The target is Centromere protein X from Trichinella.

Target sequence: MPNRRMPNEKIQKLIAAAFVKKLERKKCPNKETTLMLAKLFKIFLREACLRAAQQASSENSDIITSEHLAKILPQLLLDF

Starting binder sequence: MLEEIEDIVDEMVENPDNFDVDGEVDKLLSNASENIKKAAKSMLKYLIEKYKKSKDSFEKQVIEAKMFAILLLFYLS

Backbone model:
């Protein structure tokens, strides 16, 4: 069975770069708004990965799976 | 892959009342379990409703970022 993992730091950076590129393609909110959204997005991603890792640890799992993500995302959406 | 997710999110916010959440999730996350697809669909439907009700431009952009992040996180996980 292939192992599934939450995005590592390298993949998180790729995701964040894709989001910045998307903001730029939308003909730029002003630069300050773009930077604020990019920062918020990076924090959201890191928190999602962190909470999913904590969920996996509480279940004695060595791998973070989509099931762990699905358990923590509803509350994360409310918190942000 | 990233362009596909961007296109899905753009269509979601441009046509929120006519966007086929179920179909697009089934296609994008075809390798995921049914429980994961159901979770993604539920979360996106919630975000679509929040987007439609929002009167604040910044809040709408945050909701859009959440849509993008959720799809990408489930796709990569």
């Amino acid at each position: 069975m292939p192992n599934r993992r939450m995005p590592n730091e390298k993949i998180q950076k790729l995701i964040a770069a894709a989001f910045v590129k998307k903001l730029e393609r939308k003909k730029c909110p002003n630069k300050e708004t773009t930077l604020m959204l990019a920062k918020l997005f990076k924090i959201f991603l890191r928190e999602a990965c962190l909470r999913a890792a904590q969920q996996a640890s509480s279940e004695n799992s060595d791998i973070i799976t989509s099931e762990h993500l699905a358990k923590i995302l509803p509350q994360l959406l409310l918190d942000f | 892959m990233l362009e596909e997710i961007e296109d899905i999110v753009d269509e979601m916010v441009e046509n929120p009342d006519n966007f086929d959440v179920d179909g697009e999730v089934d296609k994008l996350l075809s390798n995921a379990s049914e429980n994961i697809k159901k979770a993604a669909k539920s979360m996106l439907k919630y975000l679509i409703e929040k987007y439609k009700k929002s009167k604040d431009s910044f809040e709408k952009q945050v909701i859009e970022a959440k849509m993008f992040a959720i799809l990408l996180l489930f796709y990569l996980s």

Every structure and binding effect described here is computed, not measured.

The first mutant puts valine in place of binder Glu6 and arginine in place of Val9, and it scores far below the starting design, which remains the reference. Glu6 lies against target Lys22 and forms a salt bridge with target Arg25, while Val9 has no steady contact. The mutant cannot be placed reliably, but removing an acid and adding a base near this positive patch plausibly causes repulsion.

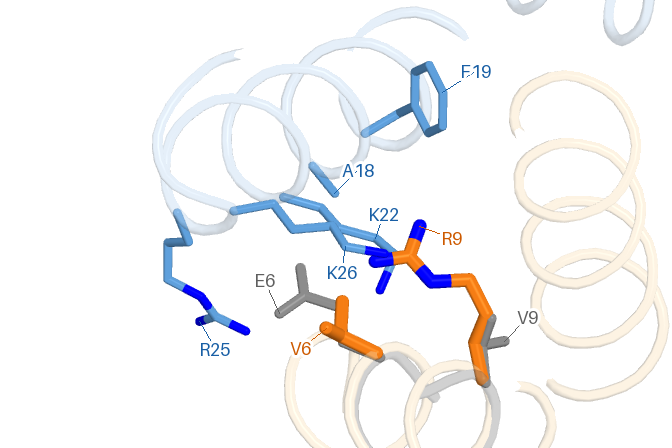
Valine for Glu6 and arginine for Val9, overlaid on the reference pose, with old side chains gray, new ones orange and target residues, including Lys22 and Arg25, blue. Dashes in these pictures mark polar contacts in a single prediction; the text follows the consensus of the predictions, so the two can differ.

With tryptophan in place of binder Tyr46 and valine in place of Ile70, predicted affinity is higher. Tyr46 only grazes target Leu78, whereas tryptophan covers both Leu77 and Leu78, and Val70 keeps the contact with target Leu77. The broader ring probably buries more hydrophobic surface, although neither substitution is tested alone. Both enter the reference.

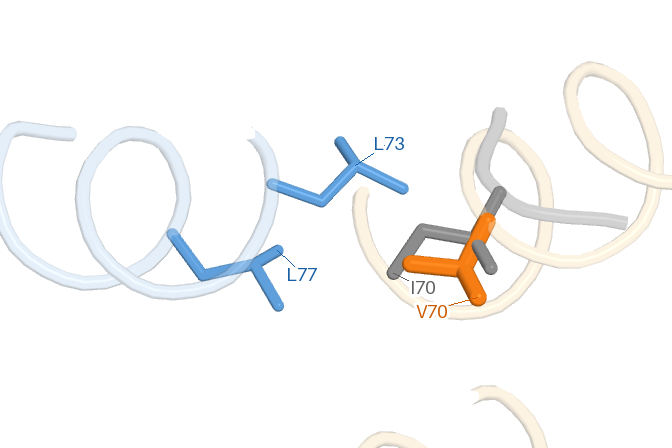
Valine for Ile70, beside target Leu73 and Leu77.

Glutamine in place of binder Glu6 and arginine in place of Ala39 leave predicted binding about the same, so neither is kept. Gln6 still touches target Lys22 but loses the salt bridge to Arg25, and binder Asp10 loses its own to target Lys22. Closer packing of Arg39 against target Ala70 may compensate.

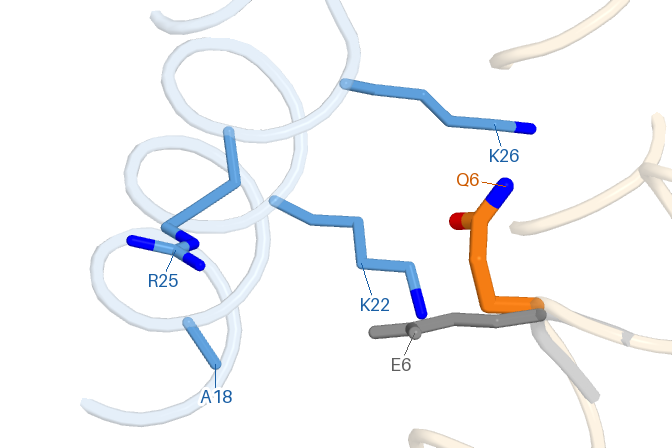
Glutamine for Glu6, near target Lys22 and Arg25.

Arginine in place of binder Gln61, serine in place of Ala65 and leucine in place of Phe74 are strongly disfavored by the calculation. In the reference, these positions meet target Pro29 and Leu37, Phe19, and the patch around Leu69, respectively. No dependable pose emerges; added polarity and a lost ring may both suit these nonpolar surfaces poorly.

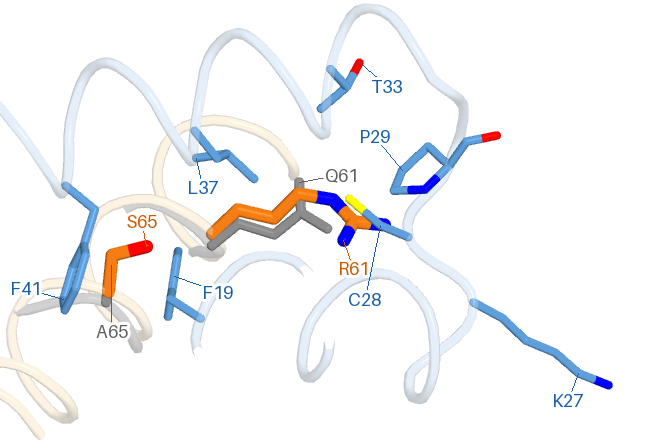
Arginine for Gln61 and serine for Ala65, overlaid on the reference pose near target Phe19, Pro29 and Leu37.

Histidine in place of binder Ser33, glutamine in place of Tyr75 and aspartate in place of Leu76 are expected to hurt greatly. Leu76 brushes target Arg5, Pro7 and Ile15, while Asp76 only skims target Arg4, and binder Ser77 loses its packing against target Ser66. These modest changes do not explain so large a drop.

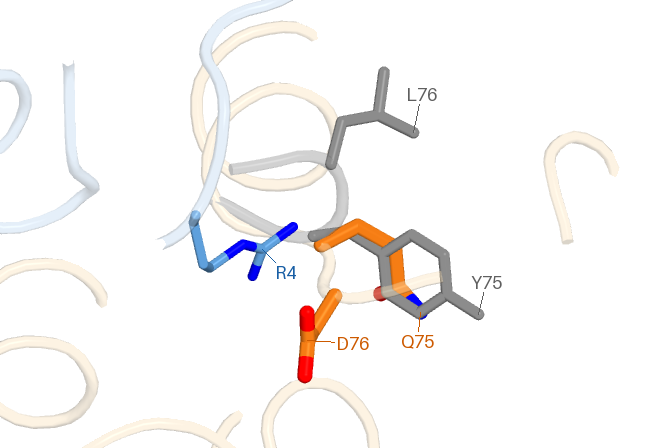
Aspartate for Leu76 and glutamine for Tyr75, with target Arg4 and the old binder overlaid on the new pose.

A mutant with tyrosine in place of both binder Asn31 and Ile36, and leucine in place of Phe58, scores far below the reference. Its placement is uncertain. Tyrosine may be too bulky where Ile36 meets target Ser66 and Glu67, or leucine may not cover target Thr33, Met36 and Leu37 as Phe58 does.

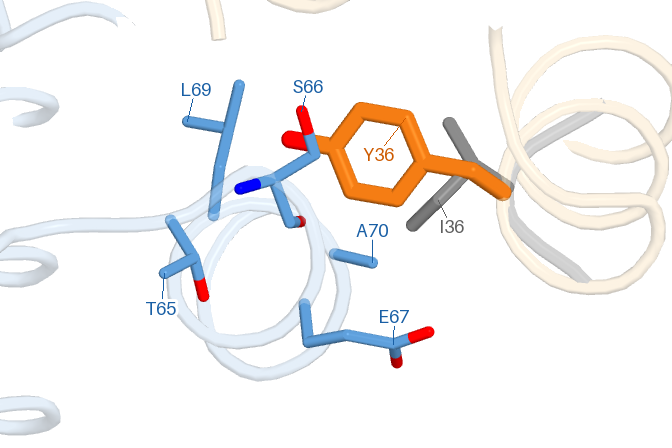
Tyrosine for Ile36, overlaid on the reference pose near target Ser66, Glu67 and Ala70.

Tyrosine in place of binder Leu72 lowers predicted affinity. Both side chains rest on target Ile15, and binder Phe68 even gains contacts with target Ala18 and Lys22. Lost contact is therefore no explanation, though a large ring with a polar tip may fit awkwardly here.

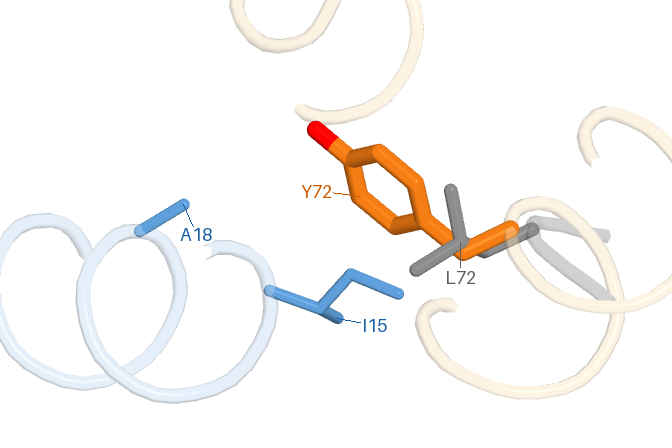
Tyrosine for Leu72, beside target Ile15 and Ala18.

Alanine in place of binder Leu72 raises predicted affinity and joins the reference. The methyl group still reaches target Ile15. Binder Leu2 and Phe68 gain contact with target Ala18, and binder Asp10 pairs with target Arg25, although binder Ser77 loses its hold on target Ser66. The smaller side chain may let the helices settle closer together.

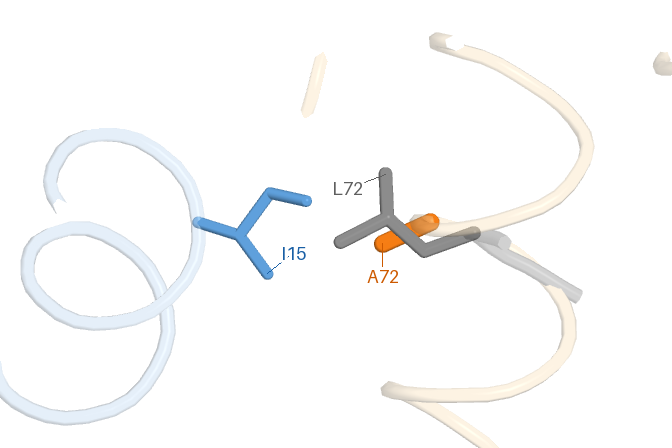
Alanine for Leu72, beside target Ile15.

With alanine in place of both binder Gln61 and Ser77, and phenylalanine in place of Ala65, predicted binding is weaker. Phe65 extends beyond target Phe19 and Phe41 to Phe44 and Leu45, but Ala61 gives up close packing against target Pro29 and Leu37. That loss, or crowding by the ring, may outweigh the added contacts.

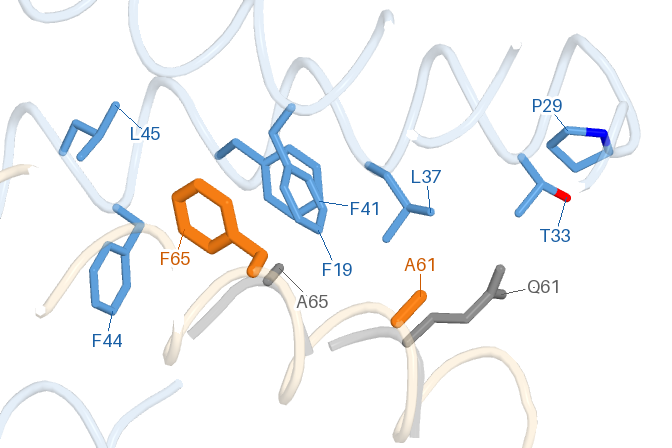
Phenylalanine for Ala65 and alanine for Gln61, among target Phe19, Leu37, Phe41 and Phe44.

Tyrosine in place of binder Leu73 is strongly disfavored by the calculation. Leucine nestles among target Pro7, Leu45 and Leu69, and the mutant has no trustworthy pose. As this is the only substitution, the site probably cannot accommodate the larger ring or satisfy its hydroxyl.

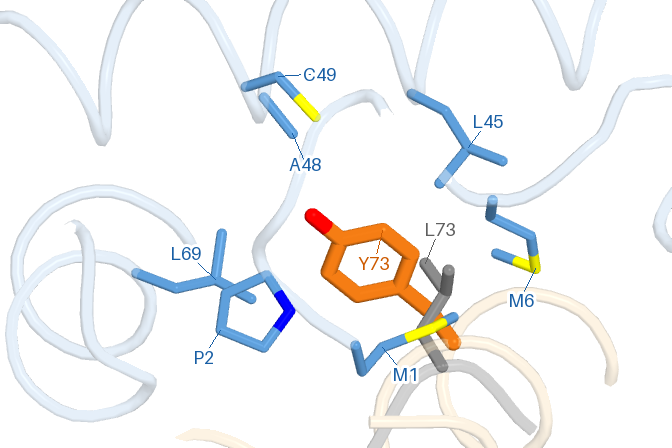
Tyrosine for Leu73, with target Met6, Leu45, Ala48 and Leu69.

Alanine in place of binder Glu6, valine in place of Ile36 and methionine in place of Ala65 score about level with the reference, which stands. Position 6 loses its salt bridge, but binder Glu3 and Asp7 form new ones with target Lys21 and Arg25. Val36 keeps the old contacts, and Met65 adds target Leu40 and Phe44, with no net benefit.

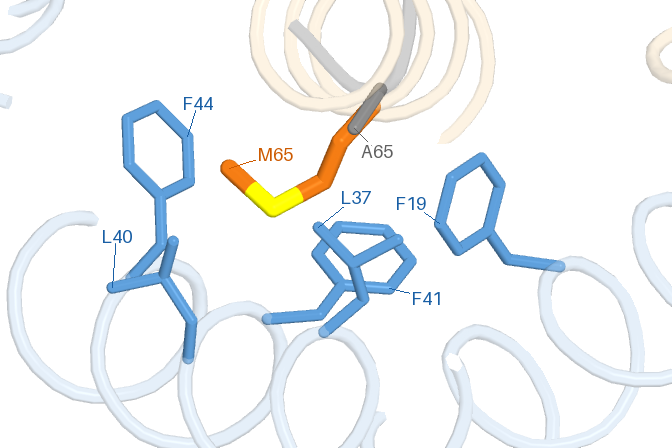
Methionine for Ala65, among target Phe19, Leu40, Phe41 and Phe44.

With arginine in place of binder Glu6, alanine in place of Phe58 and methionine in place of Ala72, predicted affinity is much lower. Arg6 brings a like charge close to target Arg25, Ala58 abandons target Thr33, Met36 and Leu37, and Met72 restores bulk against target Ile15. Any of these could contribute.

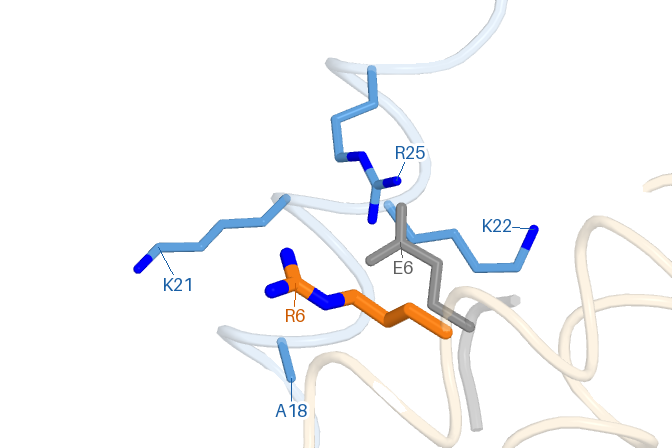
Arginine for Glu6, near target Lys21, Lys22 and Arg25.

Valine in place of binder Phe58, methionine in place of Lys66 and leucine in place of Ala72 make predicted binding far weaker. The pose is unreliable, but methionine cannot reproduce the hydrogen bonds from Lys66 to the backbone of target Leu77 and Phe80. The mutant also removes the ring at 58 and reverses the favored substitution at 72.

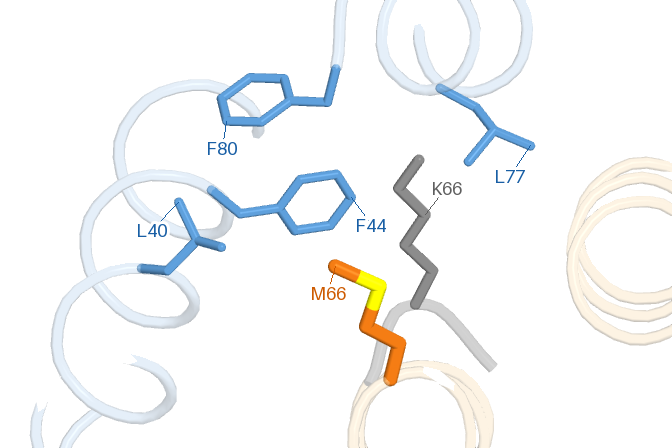
Methionine for Lys66, with target Phe44, Leu77 and Phe80.

Leucine in place of binder Phe68 scores below the reference. The phenylalanine ring spans target Ala18, Phe19, Lys22 and Phe41, whereas leucine reaches only the two phenylalanines. With nothing else substituted, the result suggests that hydrophobic character alone is not enough here, and that the breadth of a flat ring matters.

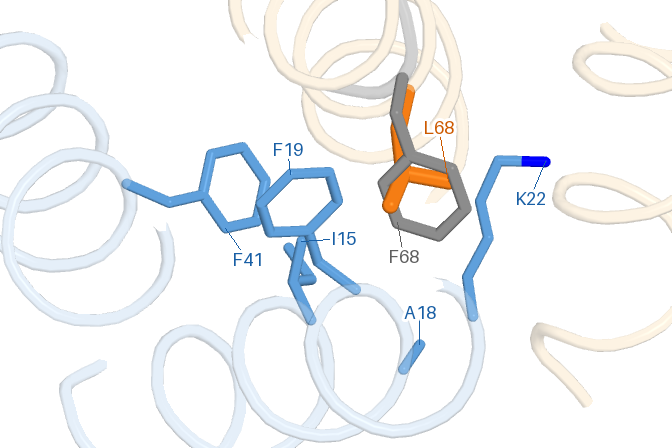
Leucine for Phe68, among target Ala18, Phe19, Lys22 and Phe41.

Alanine in place of binder Glu6, valine in place of Ile36 and glycine in place of Ala69 score above the reference, and all are carried forward. Ala6 touches target Lys22, Val36 stays on target Ser66 and Glu67, and the salt bridges from binder Glu3 and Asp7 reappear. Gly69 only grazes target Phe41 and Phe44, where alanine packs. Since Ala6 and Val36 give no gain alongside Met65, either glycine helps, perhaps by making room, or methionine masks their benefit.

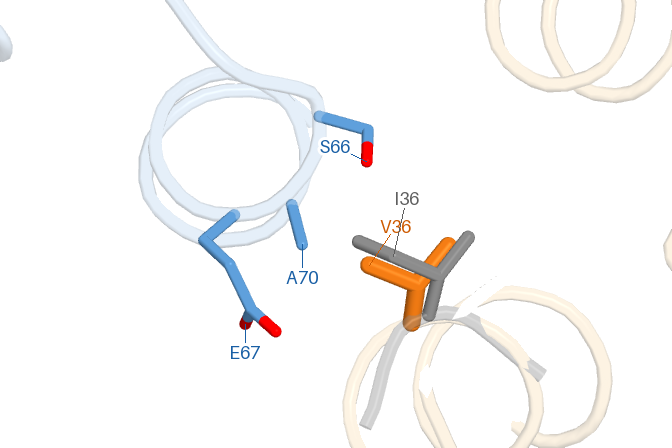
Valine for Ile36, beside target Ser66, Glu67 and Ala70.

Valine in place of binder Lys66 and tyrosine in place of Ser77 are expected to hurt severely. Lysine both packs against target Leu77 and Phe80 and hydrogen bonds to their backbone, while serine rests on target Met6. Neither replacement keeps a steady contact. The binder shifts, and its Glu3 and Glu14 lose salt bridges to target Lys21 and Lys26. Both mutants lacking Lys66 fare very poorly, which suggests an anchoring role, though neither isolates it.

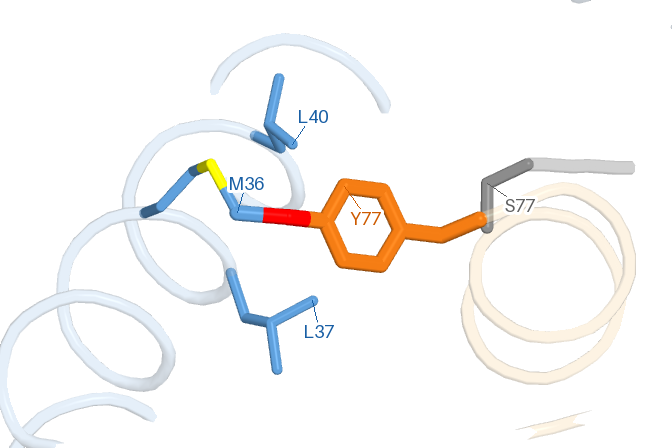
Tyrosine for Ser77, with target Met36, Leu37 and Leu40 and the old binder overlaid on the new pose.

With tyrosine in place of binder Ala6 and methionine in place of Val36, predicted binding is much weaker. Tyr6 leaves target Lys22 to lie on target Ala18 and hydrogen bond to its backbone, and methionine adds target Ala70 to the contacts of valine. However, binder Glu3, Asp7 and Glu14 lose their salt bridges to target Lys21, Arg25 and Lys26. The added bulk may push the binder's acidic helix out of alignment with these basic residues.

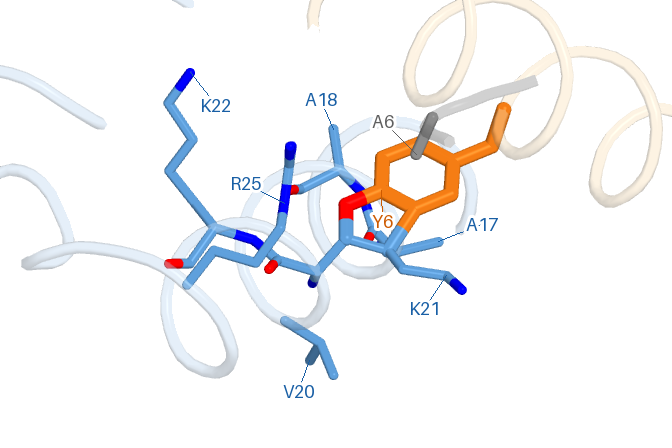
Tyrosine for Ala6, near target Ala18, Lys21, Lys22 and Arg25.

Valine in place of binder Leu73 and glutamine in place of Ser77 are disfavored by the calculation. Valine retains target Leu69 but falls short of Pro7 and Leu45, while position 77 trades target Met6 for Ser66. An underfilled hydrophobic pocket is a likely cause, although glutamine may share the blame.

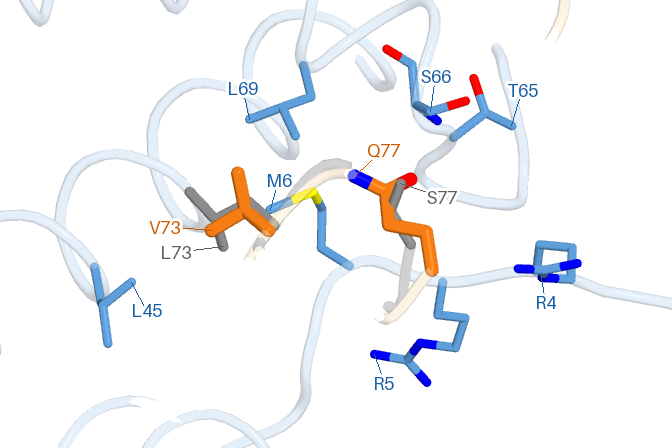
Valine for Leu73 and glutamine for Ser77, with target Met6, Leu45, Ser66 and Leu69.

Phenylalanine in place of binder Asn35 leaves predicted affinity essentially unchanged and is not kept. Asparagine hardly reaches target Glu67, whereas the ring lies across target Glu67, Ala70 and Lys71. Covering this largely charged surface with a nonpolar group probably earns little.

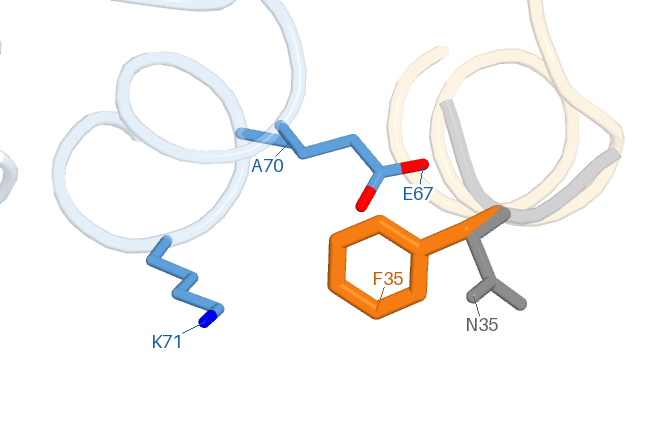
Phenylalanine for Asn35, beside target Glu67, Ala70 and Lys71.

The best design is thus the reference carrying Ala6, Val36, Trp46, Gly69, Val70 and Ala72. It scores far above the starting design, and its interface is predicted with confidence.

Final binder sequence: MLEEIADIVDEMVENPDNFDVDGEVDKLLSNASENVKKAAKSMLKWLIEKYKKSKDSFEKQVIEAKMFGVLALFYLS

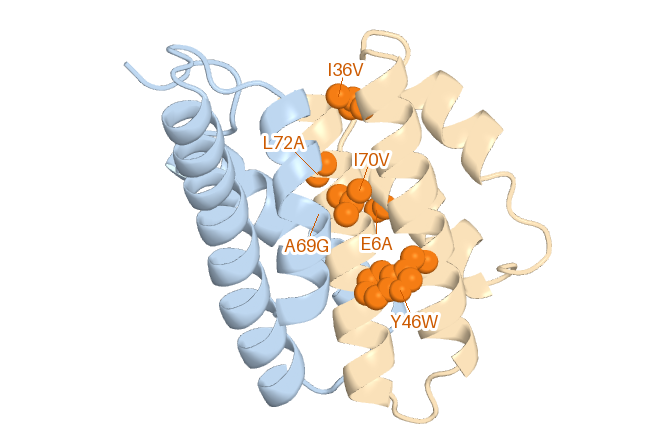
The whole final complex, with the target pale blue, the binder pale orange and side chains that differ from the start as orange spheres.

The predictions favor a binder whose last helix fits the target's hydrophobic surface with side chains of well-matched size. The clearest preferences, each backed by a lone substitution, are phenylalanine at binder position 68 against target Phe19 and Phe41, alanine at 72 against target Ile15, and leucine at 73 among target Pro7, Leu45 and Leu69. Combined substitutions suggest keeping binder Phe58, Gln61 and Phe74, small residues at 65 and 69, and Lys66 for its hydrogen bonds to the target backbone. They also support tryptophan at 46 with valine at 70 around target Leu77, and a compact branched side chain at 36.

On the binder's first helix, the favored arrangement is a small residue at 6, with Glu3, Asp7, Asp10 and Glu14 facing target Lys21, Lys22, Arg25 and Lys26. The calculations argue against positive charge opposite that patch, tyrosine at binder positions 6, 36, 72 or 73, and shorter side chains at 58, 66, 68 or 73. Extra bulk often adds contacts without improving predicted binding, so it is best avoided wherever it disturbs existing packing or salt bridges.